The starting design is a nanobody of 124 residues that has no well-defined position on its target, a NIPSNAP family protein from Nocardia. Nothing here is measured: all structures and effects on binding are model predictions.

Target: MITCVVEYVIDPAKIEAFEQFGRRWMELVQRHGGVHHGYFLPGEGASDKAMALFSFDSLSAYEQYRKLFGVDPDFIAADRIRDESGCVLRYDRTFMRPMLPDQD

Starting nanobody: QVQLQESGGGLVQTGGSLRLSCKASGRTFFIEVMAWSRQAPGKQREFVASISFDGSKKYYSGSVKGRFTVSRDNAKETVYLQMNDLKPEDSAVYYCAASEGWSRRFSDDGDYYWGRGTQVTVSS

Structure prediction before any mutation:
Amino acid sequence: MITCVVEYVIDPAKIEAFEQFGRRWMELVQRHGGVHHGYFLPGEGASDKAMALFSFDSLSAYEQYRKLFGVDPDFIAADRIRDESGCVLRYDRTFMRPMLPDQD
Amino acid sequence: QVQLQESGGGLVQTGGSLRLSCKASGRTFFIEVMAWSRQAPGKQREFVASISFDGSKKYYSGSVKGRFTVSRDNAKETVYLQMNDLKPEDSAVYYCAASEGWSRRFSDDGDYYWGRGTQVTVSS
Repeated sequence: MITCVVEYVIDPAKIEAFEQFGRRWMELVQRHGGVHHGYFLPGEGASDKAMALFSFDSLSAYEQYRKLFGVDPDFIAADRIRDESGCVLRYDRTFMRPMLPDQD
Repeated sequence: QVQLQESGGGLVQTGGSLRLSCKASGRTFFIEVMAWSRQAPGKQREFVASISFDGSKKYYSGSVKGRFTVSRDNAKETVYLQMNDLKPEDSAVYYCAASEGWSRRFSDDGDYYWGRGTQVTVSS
């Protein structure tokens, strides 16, 4: 299992558009074989930082998922929210091994 | 561990065309954006064009918009810069760059992998 950590710098004035963007992407990840762990929005401190975490079984599974970007109409529509609103100023992705609390 | 290799530079007359290529090798699946920058003698390096990894989003500086086209080969880790209607002020060393991050605003001060550059010289 591999987890993608996305670190965003957002425009705080456009937080509602960013929330819409995040909701669409959570649906897309879940629909296409991933597990989305949520979006994390500004609370206290910096007003322009956000994060999203989602996982796939492997990097190979993630690479197959990425083939839909720029091709699938639902992915294009989700990207349009960001592109038209300008809610995301930049982002970076880091792929990490999850070490989650023991549920057993 | 991404290496970038530019090719296709050379000498061309004003009004001519060149096509630059940049091949990426190594662990390239992390790349979000590939870009072209250029630096003329005595000047700061400047952004020319960029393309998203899926080829769907392309950006150009104002000085080259309408004359230059960035593209990529989906089967190869290769990005191209088609340069048309070349002018003497386009003479520079052209650098290929790759980034794991995405930015709405493109600048050379990001955390990028850089190629060694290829010289483009446009004569009068």

Residues are numbered sequentially along each chain, without antibody numbering conventions. Each variant is built on and compared with the reference, the best design so far.

## Variant 1: position 57

The first mutation is K to S at position 57, in CDR2, where the unplaced nanobody offers no reliable contacts to inspect. The change is predicted to stabilize the complex, and this variant becomes the reference. S57 hydrogen-bonds to target D83. A short polar side chain may fit against this helix more easily than a long lysine.

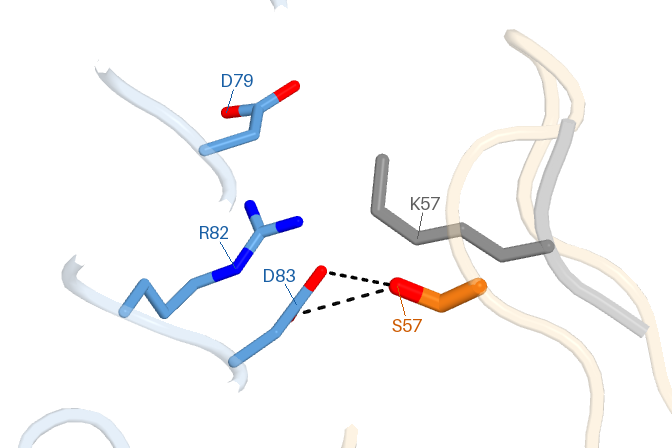
K to S at position 57 beside target D79, R82 and D83, with the old side chain gray, the new one orange and target residues blue. Each close-up shows one of several predicted models, with close polar atoms joined by dashes; the discussion ignores those that don't recur across predictions.

## Variant 2: positions 53 and 54

CDR2 takes F to Y at position 53 and D to Y at position 54. F53 grazes target R66, while D54 rests against F69, near the like-charged D79. Predicted binding is stronger, and both mutations carry forward. Y53 makes no lasting contact, but Y54 packs against R66 and F69, and the binder's F29 gains a backbone hydrogen bond to R66. Relief of charge repulsion is a plausible reason, though neither mutation is tested alone.

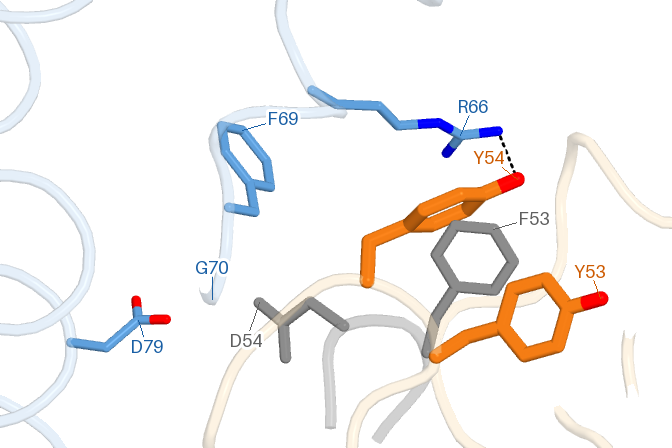
F to Y at position 53 and D to Y at position 54, with target R66, F69 and D79.

## Variant 3: positions 32, 56 and 104

This variant combines E to L at position 32, S to F at position 56 and R to Q at position 104. In CDR1, E32 forms a salt bridge with target R93 and hydrogen-bonds to Y91, while S56 skims G70, I76 and D79. In CDR3, R104 bonds to the D83 backbone, lies against G86 and L89, and pairs backbones with L89.

The combination is predicted to destabilize the complex severely, leaving no reliable pose. Removing two charges and adding bulk could each contribute.

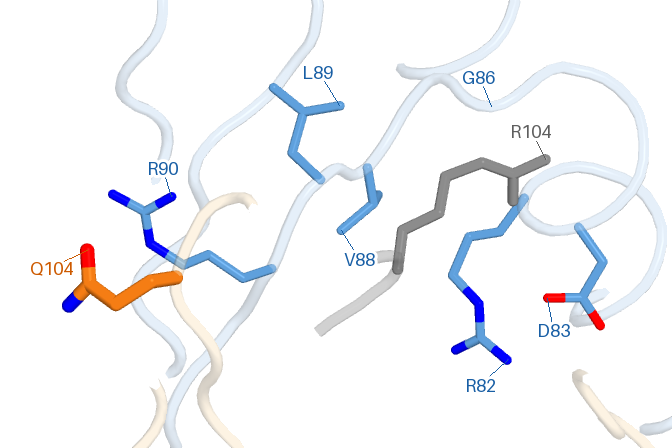
R to Q at position 104, overlaid on the reference pose, with target D83, G86 and L89.

## Variant 4: positions 30, 55 and 104

Next come F to Y at position 30, G to F at position 55 and R to S at position 104. F30 packs against target F95, G55 brushes F69, G70 and D79, and R104 contacts D83, G86 and L89. This is expected to be a much weaker binder, and it cannot be placed with confidence. A ring replacing glycine may crowd the interface, but the lost arginine is also a suspect.

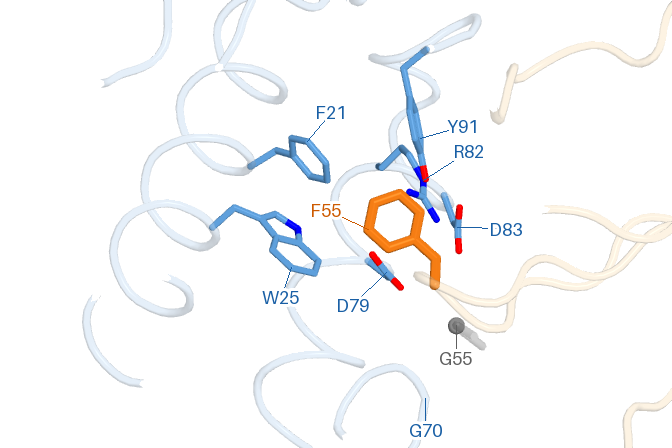
G to F at position 55, overlaid on the reference pose, with target W25, G70, D79 and R82.

## Variant 5: positions 56 and 101

The mutations are S to N at position 56 and G to R at position 101. S56 lies loosely by target G70, I76 and D79, and G101 by Y91 and D92. Predicted binding is essentially unchanged, so the reference stays. N56 just reaches I76, R101 forms a salt bridge with D92, and the binder's Y53 settles against R66. A new salt bridge need not bring a net gain, perhaps because the charges give up contact with water.

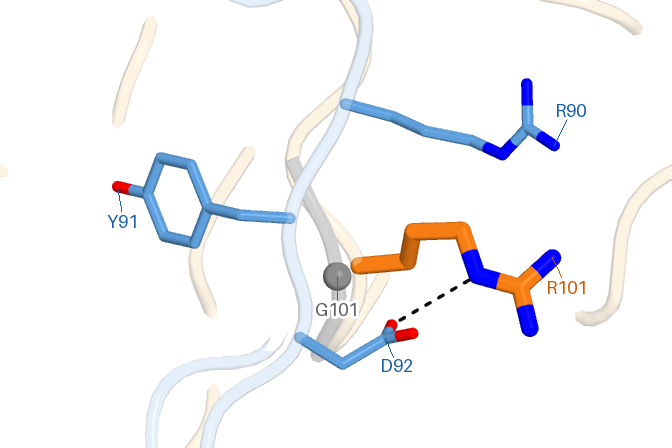
G to R at position 101, with target R90, Y91 and D92.

## Variant 6: position 32

A single mutation, E to N at position 32, replaces the residue that packs against target Y91 and R93, with a hydrogen bond to the first and a salt bridge to the second. It is predicted to impair binding sharply, and the pose becomes uncertain. Asparagine is polar but shorter and neutral, so glutamate's reach and charge probably matter. That could also account for the leucine result in variant 3.

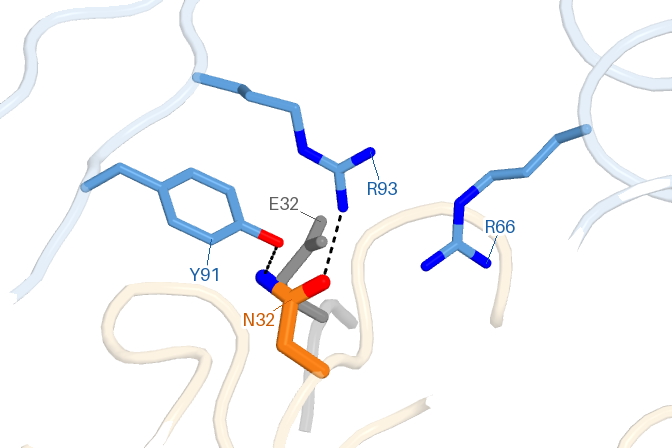
E to N at position 32, with target R66, Y91 and R93.

## Variant 7: positions 29 and 102

Here we pair F to Y at position 29 with W to M at position 102. F29 nestles among target L59, Y62, E63 and F95. W102 covers R82 and V88 through Y91, pairing backbones with Y91. The pair is expected to hurt, and is dropped.

Y29 loses Y62, and its backbone bond moves from R66 to R93. M102 retains only Y91. Thinner packing at either site may explain the result, despite some new CDR2 contacts.

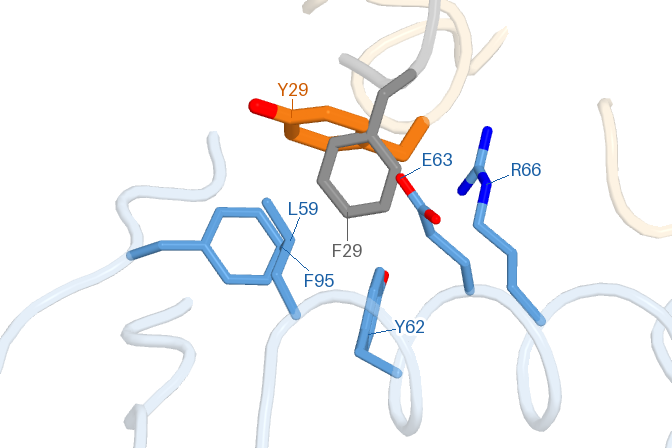
F to Y at position 29, with target L59, Y62, E63 and F95.

## Variant 8: position 104

R to K at position 104 keeps the charge of the residue that bonds to the target's D83 backbone and contacts G86 and L89. Predicted binding is weaker. K104 preserves the L89 contacts but loses D83 and G86, and sits near the target's positive K14. Arginine's broad guanidinium group apparently offers something that charge alone does not.

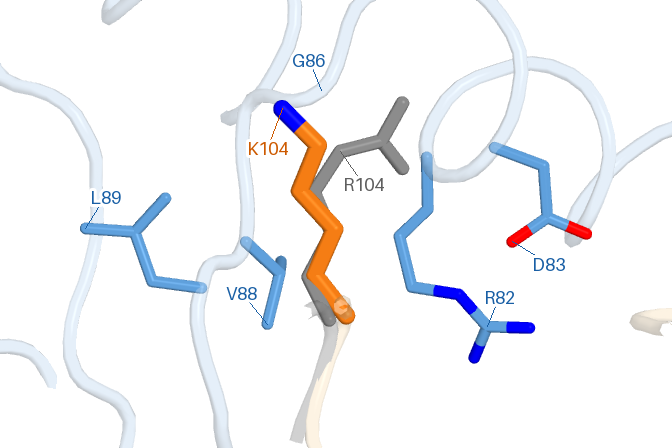
R to K at position 104, with target D83, G86 and L89.

## Variant 9: positions 30 and 54

Two rings change: F to Y at position 30, which touches target F95, and Y to F at position 54, which touches R66 and F69. The complex is predicted to be about as stable as before, and the reference stands.

Y30 keeps F95 and adds a backbone bond to R93, while F54 packs against W25, F69 and D79. The binder's Y53 and S56 gain contacts, but W102 loses R82, so the changes may cancel. Y30 now looks an unlikely culprit in variant 4.

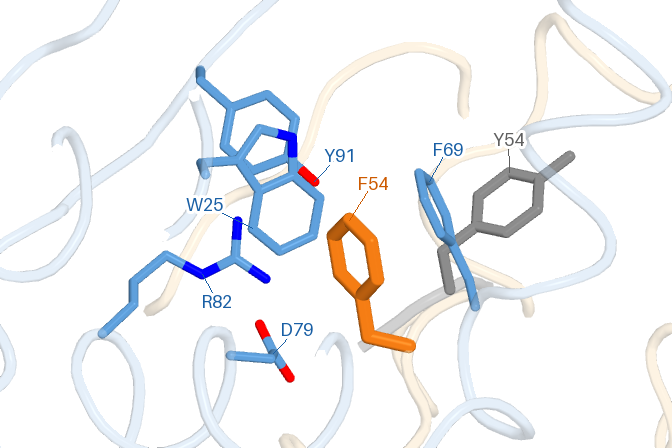
Y to F at position 54, with the earlier binder overlaid on the new pose, near target W25, F69 and D79.

## Variant 10: positions 31, 56 and 59

This variant makes I to T at position 31, S to E at position 56 and Y to R at position 59. I31 grazes target R66 and R93, S56 is near D79, and the binder's Y59 hydrogen-bonds to D83. Together they are expected to hurt badly, and no dependable pose remains. E56 may be repelled by D79, although the other mutations could share the responsibility.

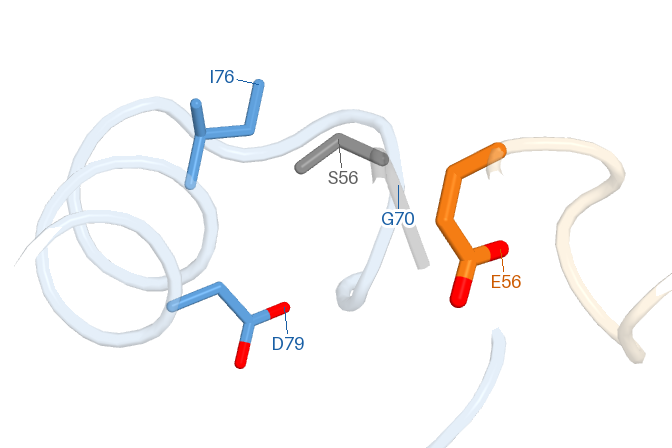
S to E at position 56, with target G70, I76 and D79.

## Variant 11: positions 30 and 54

We now try F to L at position 30 and Y to G at position 54, replacing the rings that meet target F95 and the R66–F69 surface, respectively. This is expected to be a stronger binder and becomes the reference.

L30 makes a backbone bond to R93, and G54 only skims F69, G70 and D79. The binder's Y53 now packs against R66 and F69, and S56 bonds to D83, while F29 loses its bond to R66. Less bulk may let CDR2 reseat. It also suggests that variant 2 owed more to removing aspartate than to adding a ring.

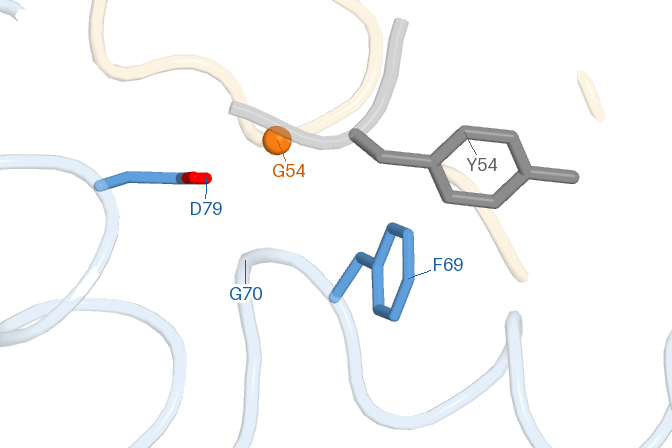
Y to G at position 54, with the earlier binder overlaid on the new pose, near target F69, G70 and D79.

## Variant 12: position 29

F to E at position 29 replaces the ring held among target L59, Y62, E63 and F95. Predicted binding is far weaker, with no settled pose. The likely cause is a charge placed in a largely hydrophobic site, next to the already negative E63.

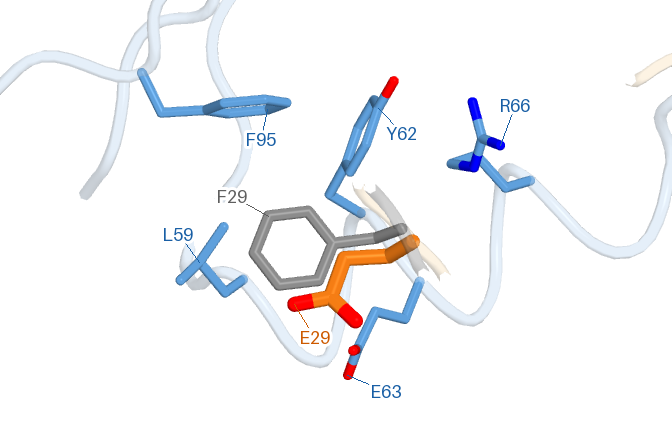
F to E at position 29, overlaid on the reference pose, with target L59, Y62, E63 and F95.

## Variant 13: positions 29, 31 and 104

The mutations are F to L at position 29, I to T at position 31 and R to S at position 104. F29 occupies the site just described, I31 makes a backbone bond to target R66, and R104 now lies against V88 and L89. The set is predicted to destabilize the complex.

Their backbone bonds survive, but L29 loses F95 and S104 loses V88. The binder's N74 also gives up its bond to the F69 backbone. Smaller side chains probably fill these sites less well.

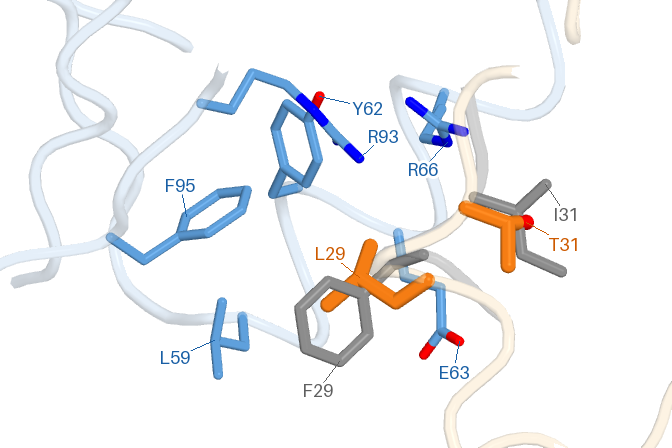
F to L at position 29 and I to T at position 31, with target L59, Y62, R66 and F95.

## Variant 14: positions 28, 53 and 104

All three loops change, with T to S at position 28, Y to N at position 53 and R to I at position 104. T28 brushes target R66, Y53 packs against R66 and F69, and R104 against V88 and L89. The variant is predicted to impair binding greatly and is set aside.

S28 has no persistent contact, N53 only grazes the former ring's partners, and I104 keeps L89 alone. Losing both the ring and the arginine is the likeliest explanation.

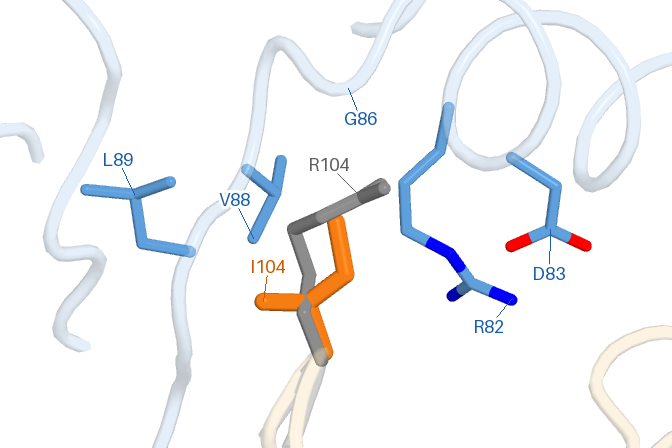
R to I at position 104, with target G86, V88 and L89.

## Variant 15: position 56

S to T at position 56 adds a methyl group to a residue that hydrogen-bonds to target R82 and D83. This is expected to help, and it carries forward. T56 gives up R82 but keeps the D83 bond and packs against I76, D79 and R80. Threonine seems to fill a little more space along the helix while still supplying a hydroxyl.

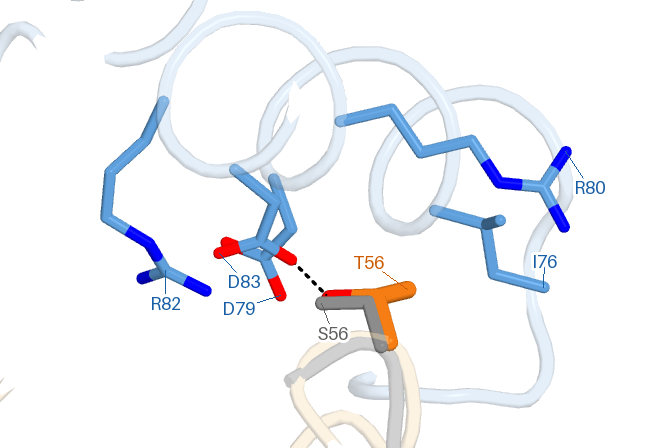
S to T at position 56, with target I76, D79, R80 and D83.

## Variant 16: positions 53, 101 and 102

This variant combines Y to F at position 53, G to T at position 101 and W to Y at position 102. Y53 packs against target R66 and F69, G101 skims Y91 and D92, and W102 spans R82 and V88 through Y91. The combination is predicted to improve binding and is kept.

F53 holds the same partners, and T101 packs against R90 and D92 while hydrogen-bonding to D92. Y102 keeps all of tryptophan's partners except L89, and the binder's R104 loses V88. T101's new contacts may drive the gain, but no variant isolates it.

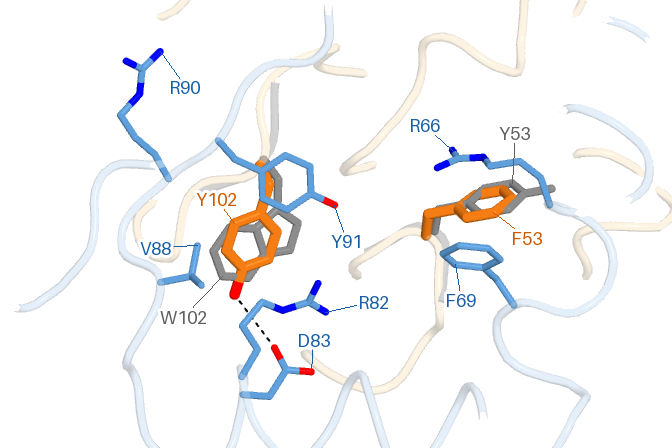
Y to F at position 53 and W to Y at position 102, with target R66, F69, R82, R90 and Y91.

## What the target wants

Variant 16 is the best design overall. It has a confidently modelled interface and is expected to be a much stronger binder than the start, from which it differs by L30, F53, G54, T56, S57, T101 and Y102.

Final nanobody: QVQLQESGGGLVQTGGSLRLSCKASGRTFLIEVMAWSRQAPGKQREFVASISFGGTSKYYSGSVKGRFTVSRDNAKETVYLQMNDLKPEDSAVYYCAASETYSRRFSDDGDYYWGRGTQVTVSS

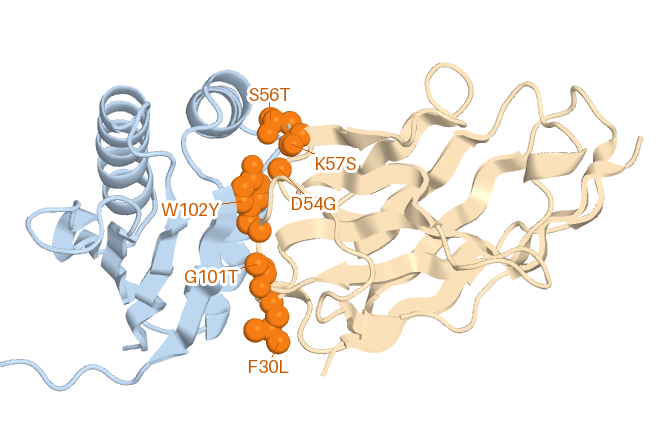
The final complex, with the target pale blue, the binder pale orange and side chains that differ from the start as orange spheres.

In CDR1, the predictions favor phenylalanine at 29, against target L59, Y62, E63 and F95. They favor glutamate at 32, which in the final design bridges R66 and R93 and bonds to Y91. Binder residues 29 to 31 add backbone bonds to the same two arginines.

In CDR2, they favor a ring at 53 against target R66 and F69, small residues at 54 and 57, and threonine at 56 for packing and a bond to D83. In CDR3, they favor threonine at 101 beside target D92, an aromatic residue at 102 and arginine at 104, with the last two pairing backbones with Y91 and L89.

The clearest things to avoid, each tested alone, are a negative charge at 29, a shorter neutral residue at 32 and lysine at 104. Combined mutations also caution, less certainly, against large rings at 55 or 56 and acidic side chains near target D79.